Q: What chemical problem does this site pose?

A: The target, a bacterial DUF3467 domain-containing protein, offers an exposed strand whose backbone can pair with a strand from a binder. Around it lies a greasy surface (F27, V29, I44, A51, V53, V94, F96), broken up by polar and charged groups: N26, N31, D40 and R56. A binder must cover the grease, satisfy the backbone and answer the charges all at once.

Q: What does the starting binder bring?

A: It is a 63-residue minibinder with one strand, roughly residues 5 to 11, followed by two helices. The strand pairs with the target, while helix 1 and helix 2 lay side chains over the greasy surface. Every structure and every binding effect described here is a computer prediction; nothing was measured at the bench.

Target sequence: MSDAKDKKPGLKIHIDPAVATGHYVNFSVVNHSQTEFVLDSAYIQPQAPMAHVRSRLIMNPLYAKRFMQTLQKNIERYEARFGEIVVGDDQDPVTFQ

Starting binder sequence: QDPYYGFSVVLFLPIEEQRQLKEAIISLVREILEARPGMSEEQAQEFIDRFIERFEEYLRRNQ

This is the structural model for those sequences.
């Protein structure tokens, strides 16, 4: 008897427990070449002091653009529900090109 | 030869902690850039120099 429903399982998923816990970050570098965007993120622990580089994400340019648009839409929904995120004058991100 | 064109840093710490940790933050940017495959030492130093200049100006403007 072999005619069980032959739907295959979809994607097999594994989540590293360390990834499932997540990483708080307060520092990022975004850098790109012609073929990729690289986002490095870290947590600076001022009292130690120490910095923990937590991740390096590498995205092709189309994916990076889509990711940005998705994040922007999520932020817009947040603001519609909870009010505008105010970027403070004395805490503005430092950006360099 | 020089595959990297854009460079941006986002930092979210109180300004006084940024001031106290200035050299450590510069060192972190350096470590991150120097650990990137395909980044030449010359281009990494160019990005680091620009970061230092703008970071120091930012700290001066915000006292």
């Amino acid at each position: 008897m072999s005619d069980a429903k032959d739907k295959k399982p979809g994607l097999k998923i594994h989540i590293d427990p360390a990834v499932a816990t997540g990483h708080y970050v307060n520092f990022s570098v975004v850098n790109h070449s012609q073929t990729e965007f690289v986002l490095d993120s870290a947590y600076i622990q001022p009292q130690a002091p120490m910095a923990h580089v937590r991740s390096r994400l590498i995205m092709n340019p189309l994916y990076a653009k889509r990711f940005m648009q998705t994040l922007q839409k999520n932020i817009e929904r947040y603001e519609a529900r909870f009010g505008e995120i105010v970027v403070g004058d004395d805490q503005d991100p430092v950006t360099f090109q | 030869q020089d595959p990297y064109y854009g460079f941006s840093v986002v930092l979210f710490l109180p300004i006084e902690e940024q001031r106290q940790l200035k050299e450590a933050i510069i060192s972190l940017v350096r470590e991150i850039l120097e650990a990137r495959p395909g980044m030449s030492e010359e281009q990494a130093q160019e990005f680091i120099d620009r970061f230092i200049e703008r970071f120091e100006e930012y700290l001066r403007r915000n006292q």

Each mutant below is built on the incumbent, the best design so far, and compared with it.

### Mutant 1: F12N and A35S

Q: Binder F12 sits in the loop after the strand, its backbone paired with target N26. A35, at the end of helix 1, makes a backbone H-bond to target R56. What happens when both become small polar residues?

A: This mutant is a better predicted binder and becomes the incumbent. Both backbone bonds remain. N12 now also packs against target N26 and P93, and S35 adds an H-bond to R56. Polar side chains probably suit these polar surroundings, though the two replacements can't be credited separately.

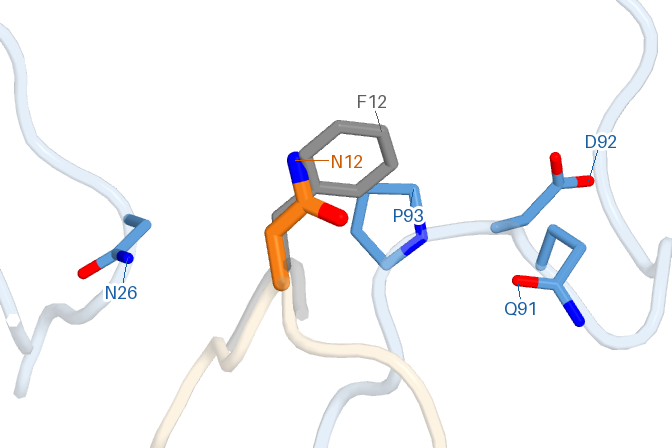
F12N in close-up, with the old side chain gray, the new one orange and target residues N26, Q91, D92 and P93 blue. In every panel, a dashed line is a polar contact in that particular model; the discussion ignores those that don't recur across predictions.

### Mutant 2: L11Y

Q: L11, on the binder's strand, covers target F27 and F96 and pairs through its backbone with V94. Can a larger aromatic ring do its job?

A: Predicted affinity stays about level, so the incumbent is kept. Y11 still covers F27 and reaches P93, but the backbone bond to V94 is gone, as is N12's to N26. New aromatic contact may be offsetting lost pairing.

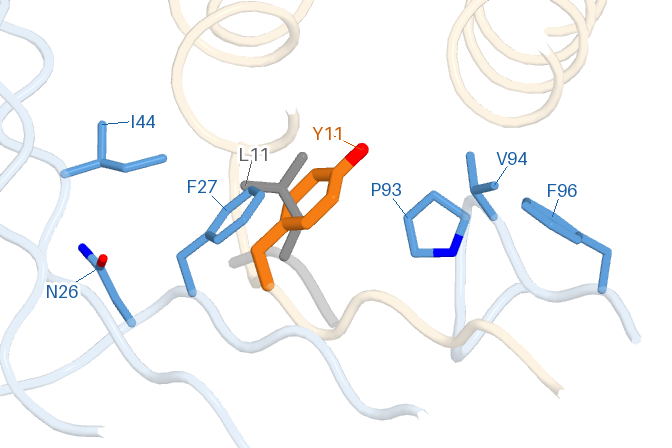
L11Y in close-up, with target residues including F27, P93, V94 and F96.

### Mutant 3: L28V and I32V

Q: Two helix 1 residues lie over the greasy patch. L28 touches target F27, I44 and A51; I32 touches F27, V29, D40 and V53, and its backbone bonds to R56. Does trimming both to valine matter?

A: The mutant is predicted to destabilize the complex, and the incumbent stays. V28 keeps only F27, while V32 loses F27 and V53. The likely reason is size: shorter side chains cover less of the greasy surface. The pair doesn't show which loss costs more.

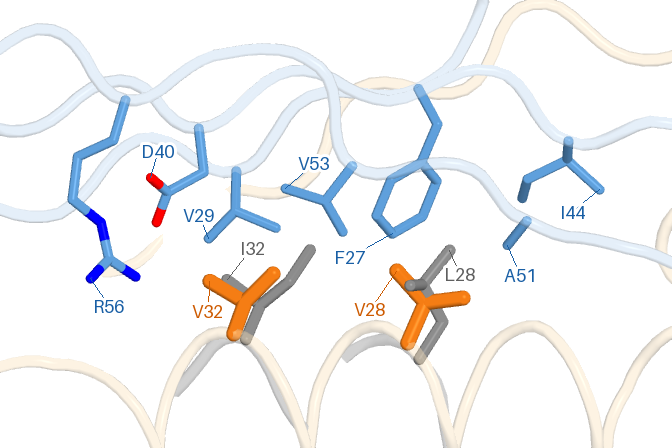
L28V and I32V in close-up, with target residues including F27, I44, A51 and V53.

### Mutant 4: R36S, M39I and R54V

Q: R36, just past helix 1, forms a salt bridge with target D40, an H-bond to N31 and contacts with V38, despite sitting near the like-charged R56. M39 and helix 2's R54 make only marginal contact. What if all three are replaced?

A: This one underperforms the incumbent in silico and is dropped. S36 has little more than grazing contact left, I39 gains nothing, and V54 picks up target V94. Losing the charge pairing with D40 is a plausible cause, but three replacements came together.

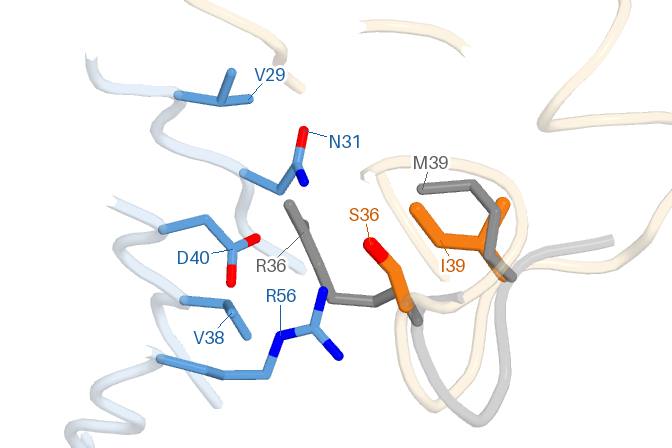
R36S and M39I in close-up, with target residues including N31, V38, D40 and R56.

### Mutant 5: N12K, L13Q and S35E

Q: N12 pairs with target N26 and touches P93, L13 covers I44, and S35 bonds to R56 through both backbone and side chain. How does the design take two charges and an amide here?

A: Predicted affinity falls steeply, and the incumbent stands. The model can't place this complex reliably, so there are no new contacts to interpret. Putting polar glutamine where leucine covered I44 may contribute, but the blame can't be divided.

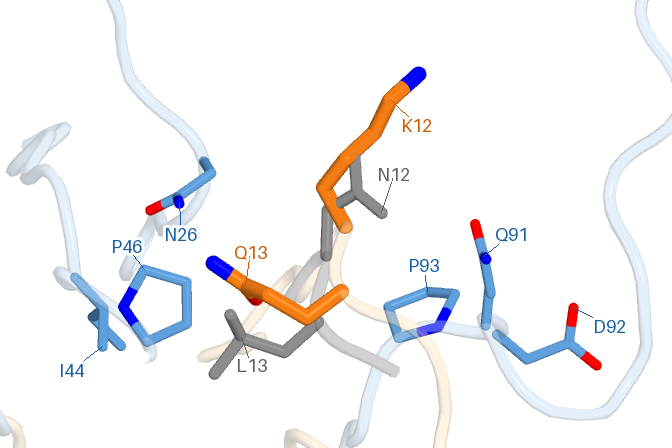
N12K and L13Q in close-up, with target residues including N26, I44, P46 and P93.

### Mutant 6: P14D, L33Q and F55Y

Q: P14 has no lasting contact with the target, L33 on helix 1 only brushes V29 and N31, and F55 on helix 2 covers F96. Do more polar versions help?

A: The mutant is expected to reduce affinity, so it isn't carried forward. Q33 gains an H-bond to target N31, and Y55 shifts to P93 and V94. Meanwhile Y5 loses H32 and G6 loses its backbone bond to N31. Those losses on the strand may outweigh the gains; which replacement causes them is unclear.

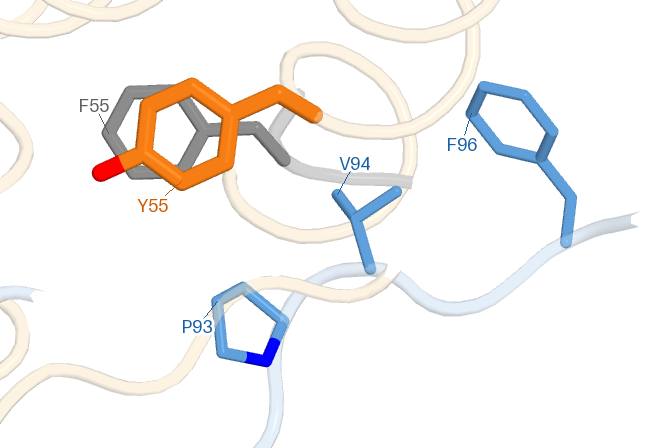
F55Y in close-up, with target residues P93, V94 and F96.

### Mutant 7: L28I

Q: L28 returns alone, still touching target F27, I44 and A51. Isoleucine has the same number of carbons but a different shape. Is that enough?

A: It is a poorer predicted binder, and leucine remains. I28 keeps all three contacts, so position 28 itself doesn't explain the drop. Nearby, L21 loses target P49 and I32 loses F27, which hints that side-chain shape here affects how the neighbors sit.

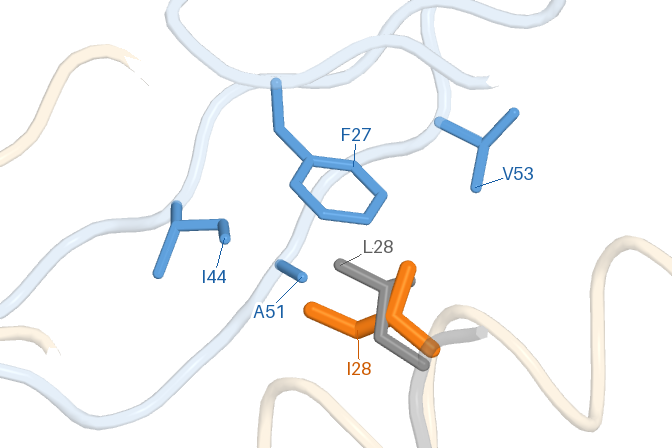
L28I in close-up, with target residues F27, I44, A51 and V53.

### Mutant 8: N12D, L33Y and R50F

Q: N12 pairs with target N26 and touches P93, L33 brushes V29 and N31, and R50 on helix 2 barely reaches Q97. What do an acid and two aromatic rings do in their places?

A: The prediction is essentially unchanged, and the incumbent holds. D12 keeps N26 but not P93, Y33 bonds to and packs on N31, and F50 covers F96. Yet G6 loses a backbone bond to H32, so gains and losses may cancel.

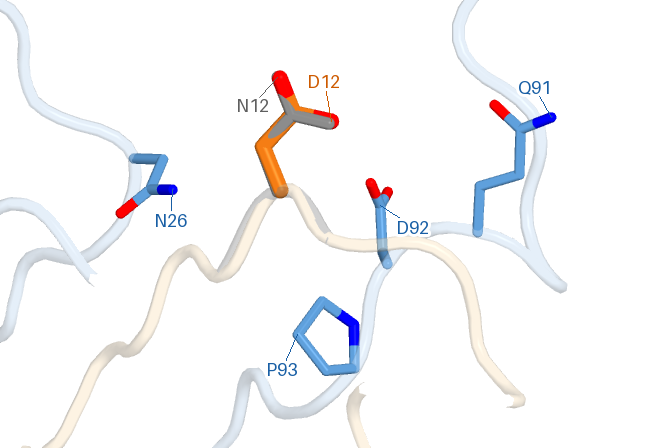
N12D in close-up, with target residues N26, Q91, D92 and P93.

### Mutant 9: V10I

Q: V10, mid-strand, meets target S28 through a backbone bond. Does one extra carbon add anything?

A: Predicted affinity barely moves, so valine stays. I10 keeps the backbone bond and also packs against S28. A small polar serine probably offers little to a greasy side chain.

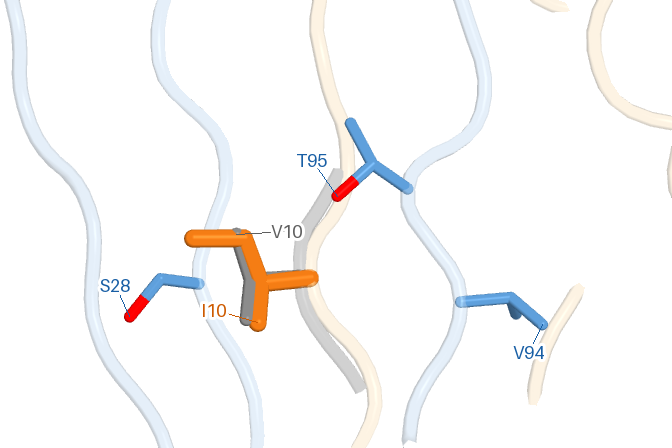
V10I in close-up, with target residues S28, V94 and T95.

### Mutant 10: G6P, L13F and F47W

Q: G6, on the strand, makes backbone bonds to target N31 and H32. L13 covers I44, and F47 on helix 2 grazes N31. How do proline and two bulkier aromatics fare?

A: This mutant is predicted to destabilize the complex severely, and the incumbent survives. P6 loses both backbone bonds and touches Q97 instead, F13 still covers I44, and W47 has no steady contact. Proline is generally a poor partner in strand pairing, which makes G6P the leading suspect, though not an isolated one.

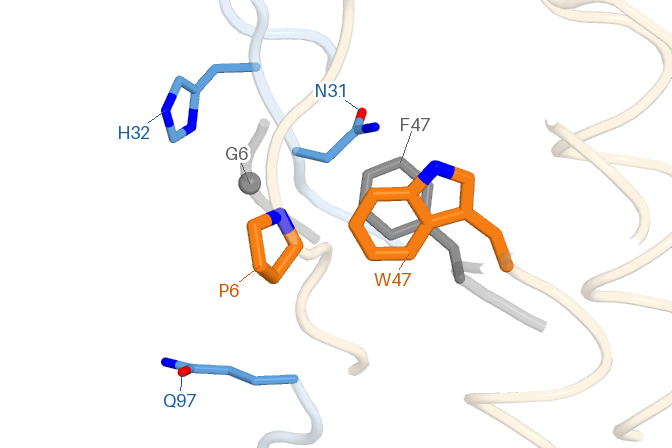
G6P and F47W in close-up, with target residues N31, H32 and Q97.

### Mutant 11: R54Q

Q: R54, on helix 2, hardly touches target F96 and Q97. What follows from swapping its charge for a neutral amide?

A: The mutant outperforms the incumbent in silico and replaces it. Q54 packs on V94 and F96. A shorter, uncharged side chain probably rests more easily against this greasy edge, and here the replacement acts alone.

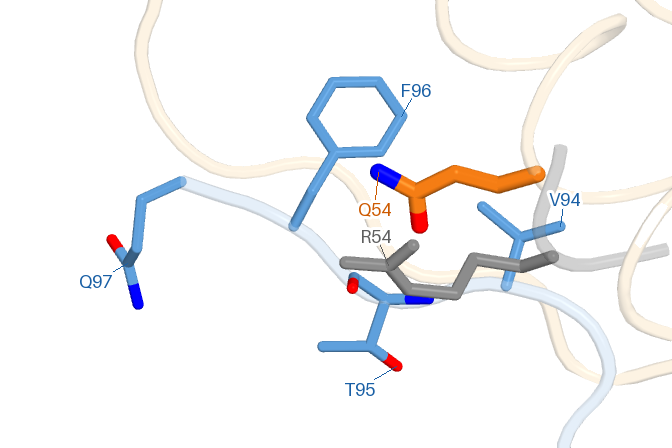
R54Q in close-up, with target residues V94, T95, F96 and Q97.

### Mutant 12: I25W, V29F and I32Y

Q: Three helix 1 residues grow into aromatics. I25 brushes target F27 and I44, V29 covers F27, and I32 touches F27 and D40 while its backbone bonds to R56. Is there room?

A: Expected affinity drops sharply, and the incumbent remains. No reliable pose emerges, so the contacts can't say why. Excess bulk along one helix face is a reasonable guess.

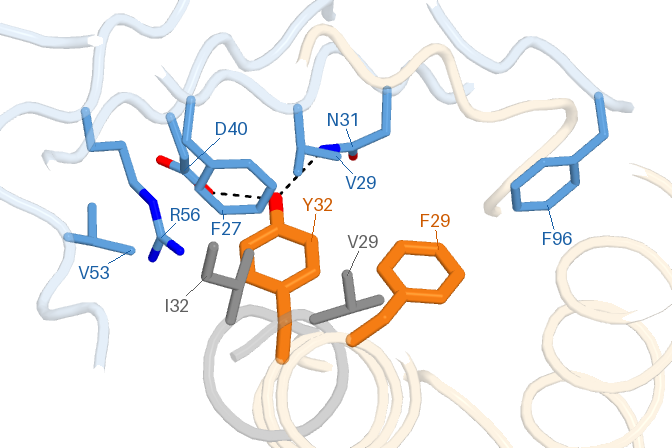
V29F and I32Y in close-up, with target residues including F27, V29, D40 and R56.

### Mutant 13: F7M, L11I and Y58F

Q: F7, on the strand, covers target V29, V94 and F96 and pairs with F96's backbone. L11 touches F27 and P93, and Y58 on helix 2 touches P93. What do three greasy substitutes do?

A: The mutant is expected to enhance affinity and becomes the incumbent. M7 keeps its pairing, V29 and F96, trading V94 for N31; I11 and F58 keep their contacts. Q54 now also bonds to the backbone of T95. Retained greasy character fits the result, but the gain belongs to the trio.

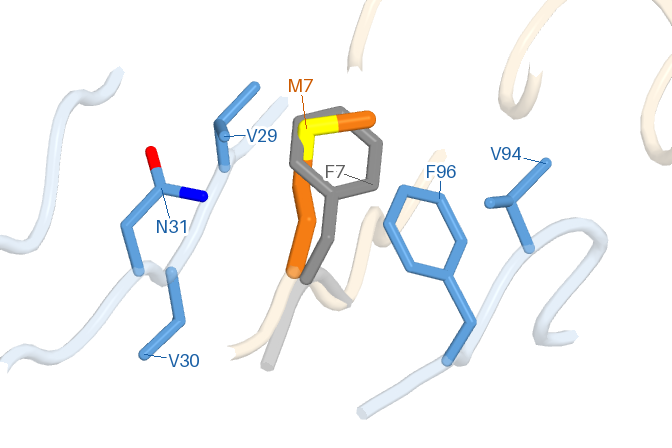
F7M in close-up, with target residues including V29, N31, V94 and F96.

### Mutant 14: V10I and F55L

Q: V10 pairs with target S28, and F55 now touches P93. Does changing both alter the balance?

A: It is an equal predicted binder, so nothing is carried forward. I10 adds packing on S28 and L55 still covers P93, leaving the contacts at both positions largely intact.

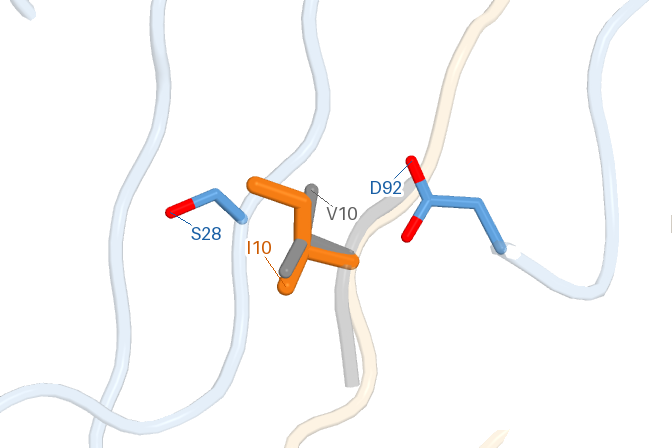
V10I in close-up, with target residues S28 and D92.

### Mutant 15: R36T and F55L

Q: R36 bridges to target D40, bonds to N31 and touches V38; F55 covers P93. What if the arginine becomes a short, neutral threonine while F55 becomes leucine again?

A: Predicted affinity falls, and the incumbent is retained. T36 bonds to R56 but gives up N31, V38 and D40, and L55 loses steady contact. Since F55L did no harm beside V10I, suspicion falls on the lost positive charge.

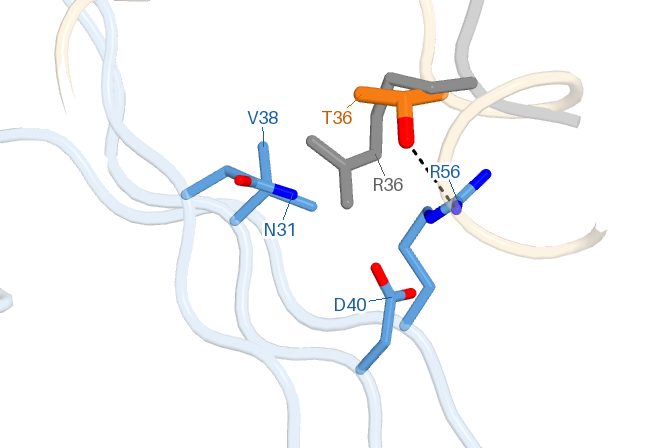
R36T in close-up, with target residues N31, V38, D40 and R56.

### Mutant 16: V10I

Q: V10 still pairs with target S28. Does isoleucine on its own do more on this newer incumbent?

A: No clear shift is predicted, and valine stays. I10 again keeps the pairing and packs on S28, while R36 loses its packing on N31. The extra carbon again appears to count for little.

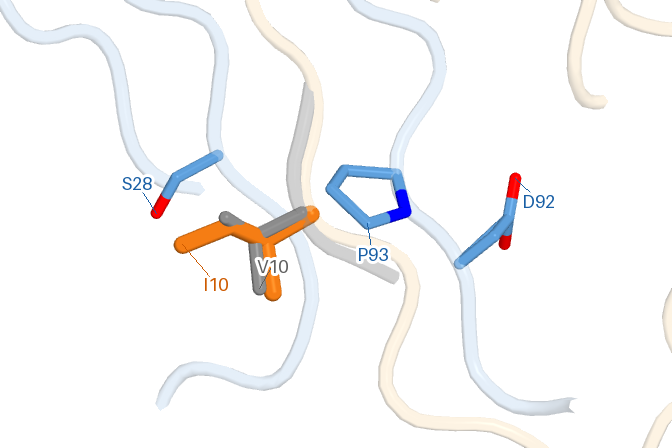
V10I in close-up, with target residues S28, D92 and P93.

### Mutant 17: I11Y and I32M

Q: I11 covers target F27 and P93. I32 touches F27, D40 and V53, with a backbone bond to R56. Can tyrosine and flexible methionine stand in?

A: The mutant is a far poorer predicted binder and is rejected. M32 actually touches more residues, adding V29, S41 and A42 but losing V53, while Y11 loses P93 and N12 loses its pairing with N26. Contacts alone don't explain so large a drop. Tyrosine at 11 was neutral earlier, which points tentatively to I32M.

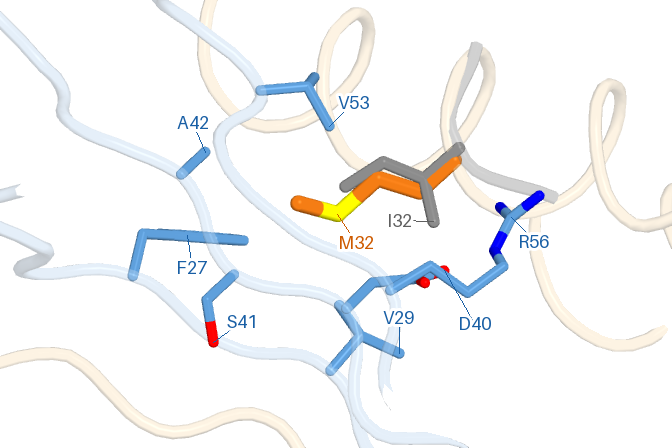
I32M in close-up, with target residues including F27, V29, D40 and V53.

### Mutant 18: L21A and R36K

Q: L21, on helix 1, covers target P46 and P49; R36 holds D40 and N31. What if one is cut short and the other keeps only its charge?

A: The two designs are predicted to bind about equally well, so the incumbent stays. A21 keeps P46, and A24 takes up P49. K36 preserves the salt bridge to D40 and the H-bond to N31, consistent with positive charge being what matters at 36.

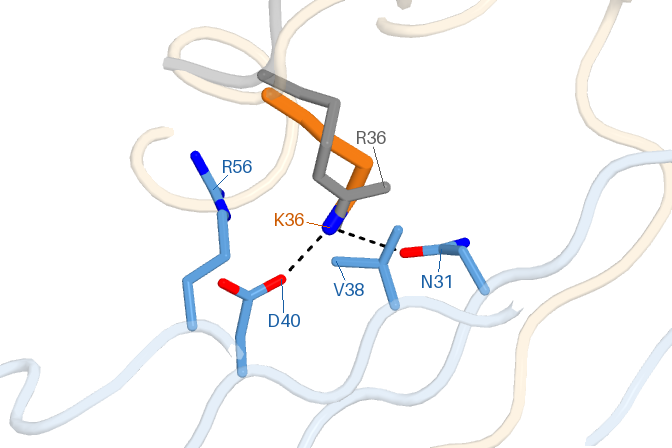
R36K in close-up, with target residues N31, V38, D40 and R56.

### The best design

Q: Which design finishes ahead?

A: The mutant that brought in F7M, L11I and Y58F, on top of F12N, A35S and R54Q. It is predicted to bind far better than the starting design.

Final binder sequence: QDPYYGMSVVINLPIEEQRQLKEAIISLVREILESRPGMSEEQAQEFIDRFIEQFEEFLRRNQ

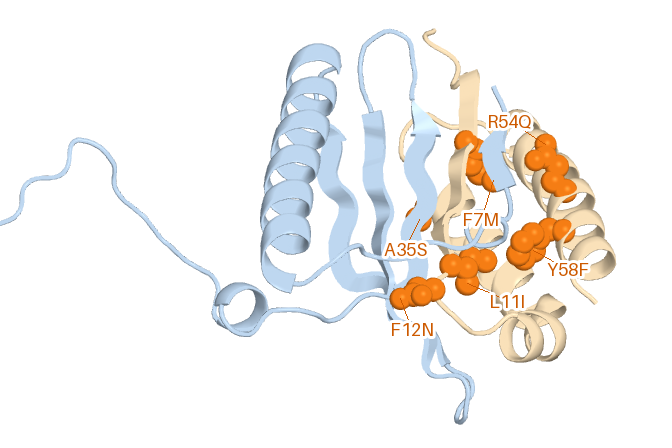
The whole final complex, with the target pale blue, the binder pale orange and the side chains that differ from the start as orange spheres.

### What this target wants

Q: Which binder positions carry the interface, and what does each need?

A: The predictions favor a strand free to pair with the target, so proline at 6 looks risky. Position 10 accepts valine or isoleucine equally, and 7 and 11 suit greasy residues. On helix 1, leucine is favored at 28, the one clear single-residue preference there, and isoleucine at 32, where valine, tyrosine and methionine all appeared in weaker mutants. Position 36 seems to want a positive charge facing target D40: lysine was tolerated, while serine and threonine came with losses. On helix 2, glutamine at 54 beats arginine beside V94 and F96.

Q: What is best avoided?

A: The predictions disfavor trimming or reshaping the greasy contacts of helix 1, and crowding them with several aromatics at once. Leucine at 13, over target I44, is best left alone, since both mutants that changed it fell sharply, though always in company. Small polar residues at 12 and 35 look favorable as a pair. Finally, more contacts don't guarantee a better prediction, as I32M and V10I both show.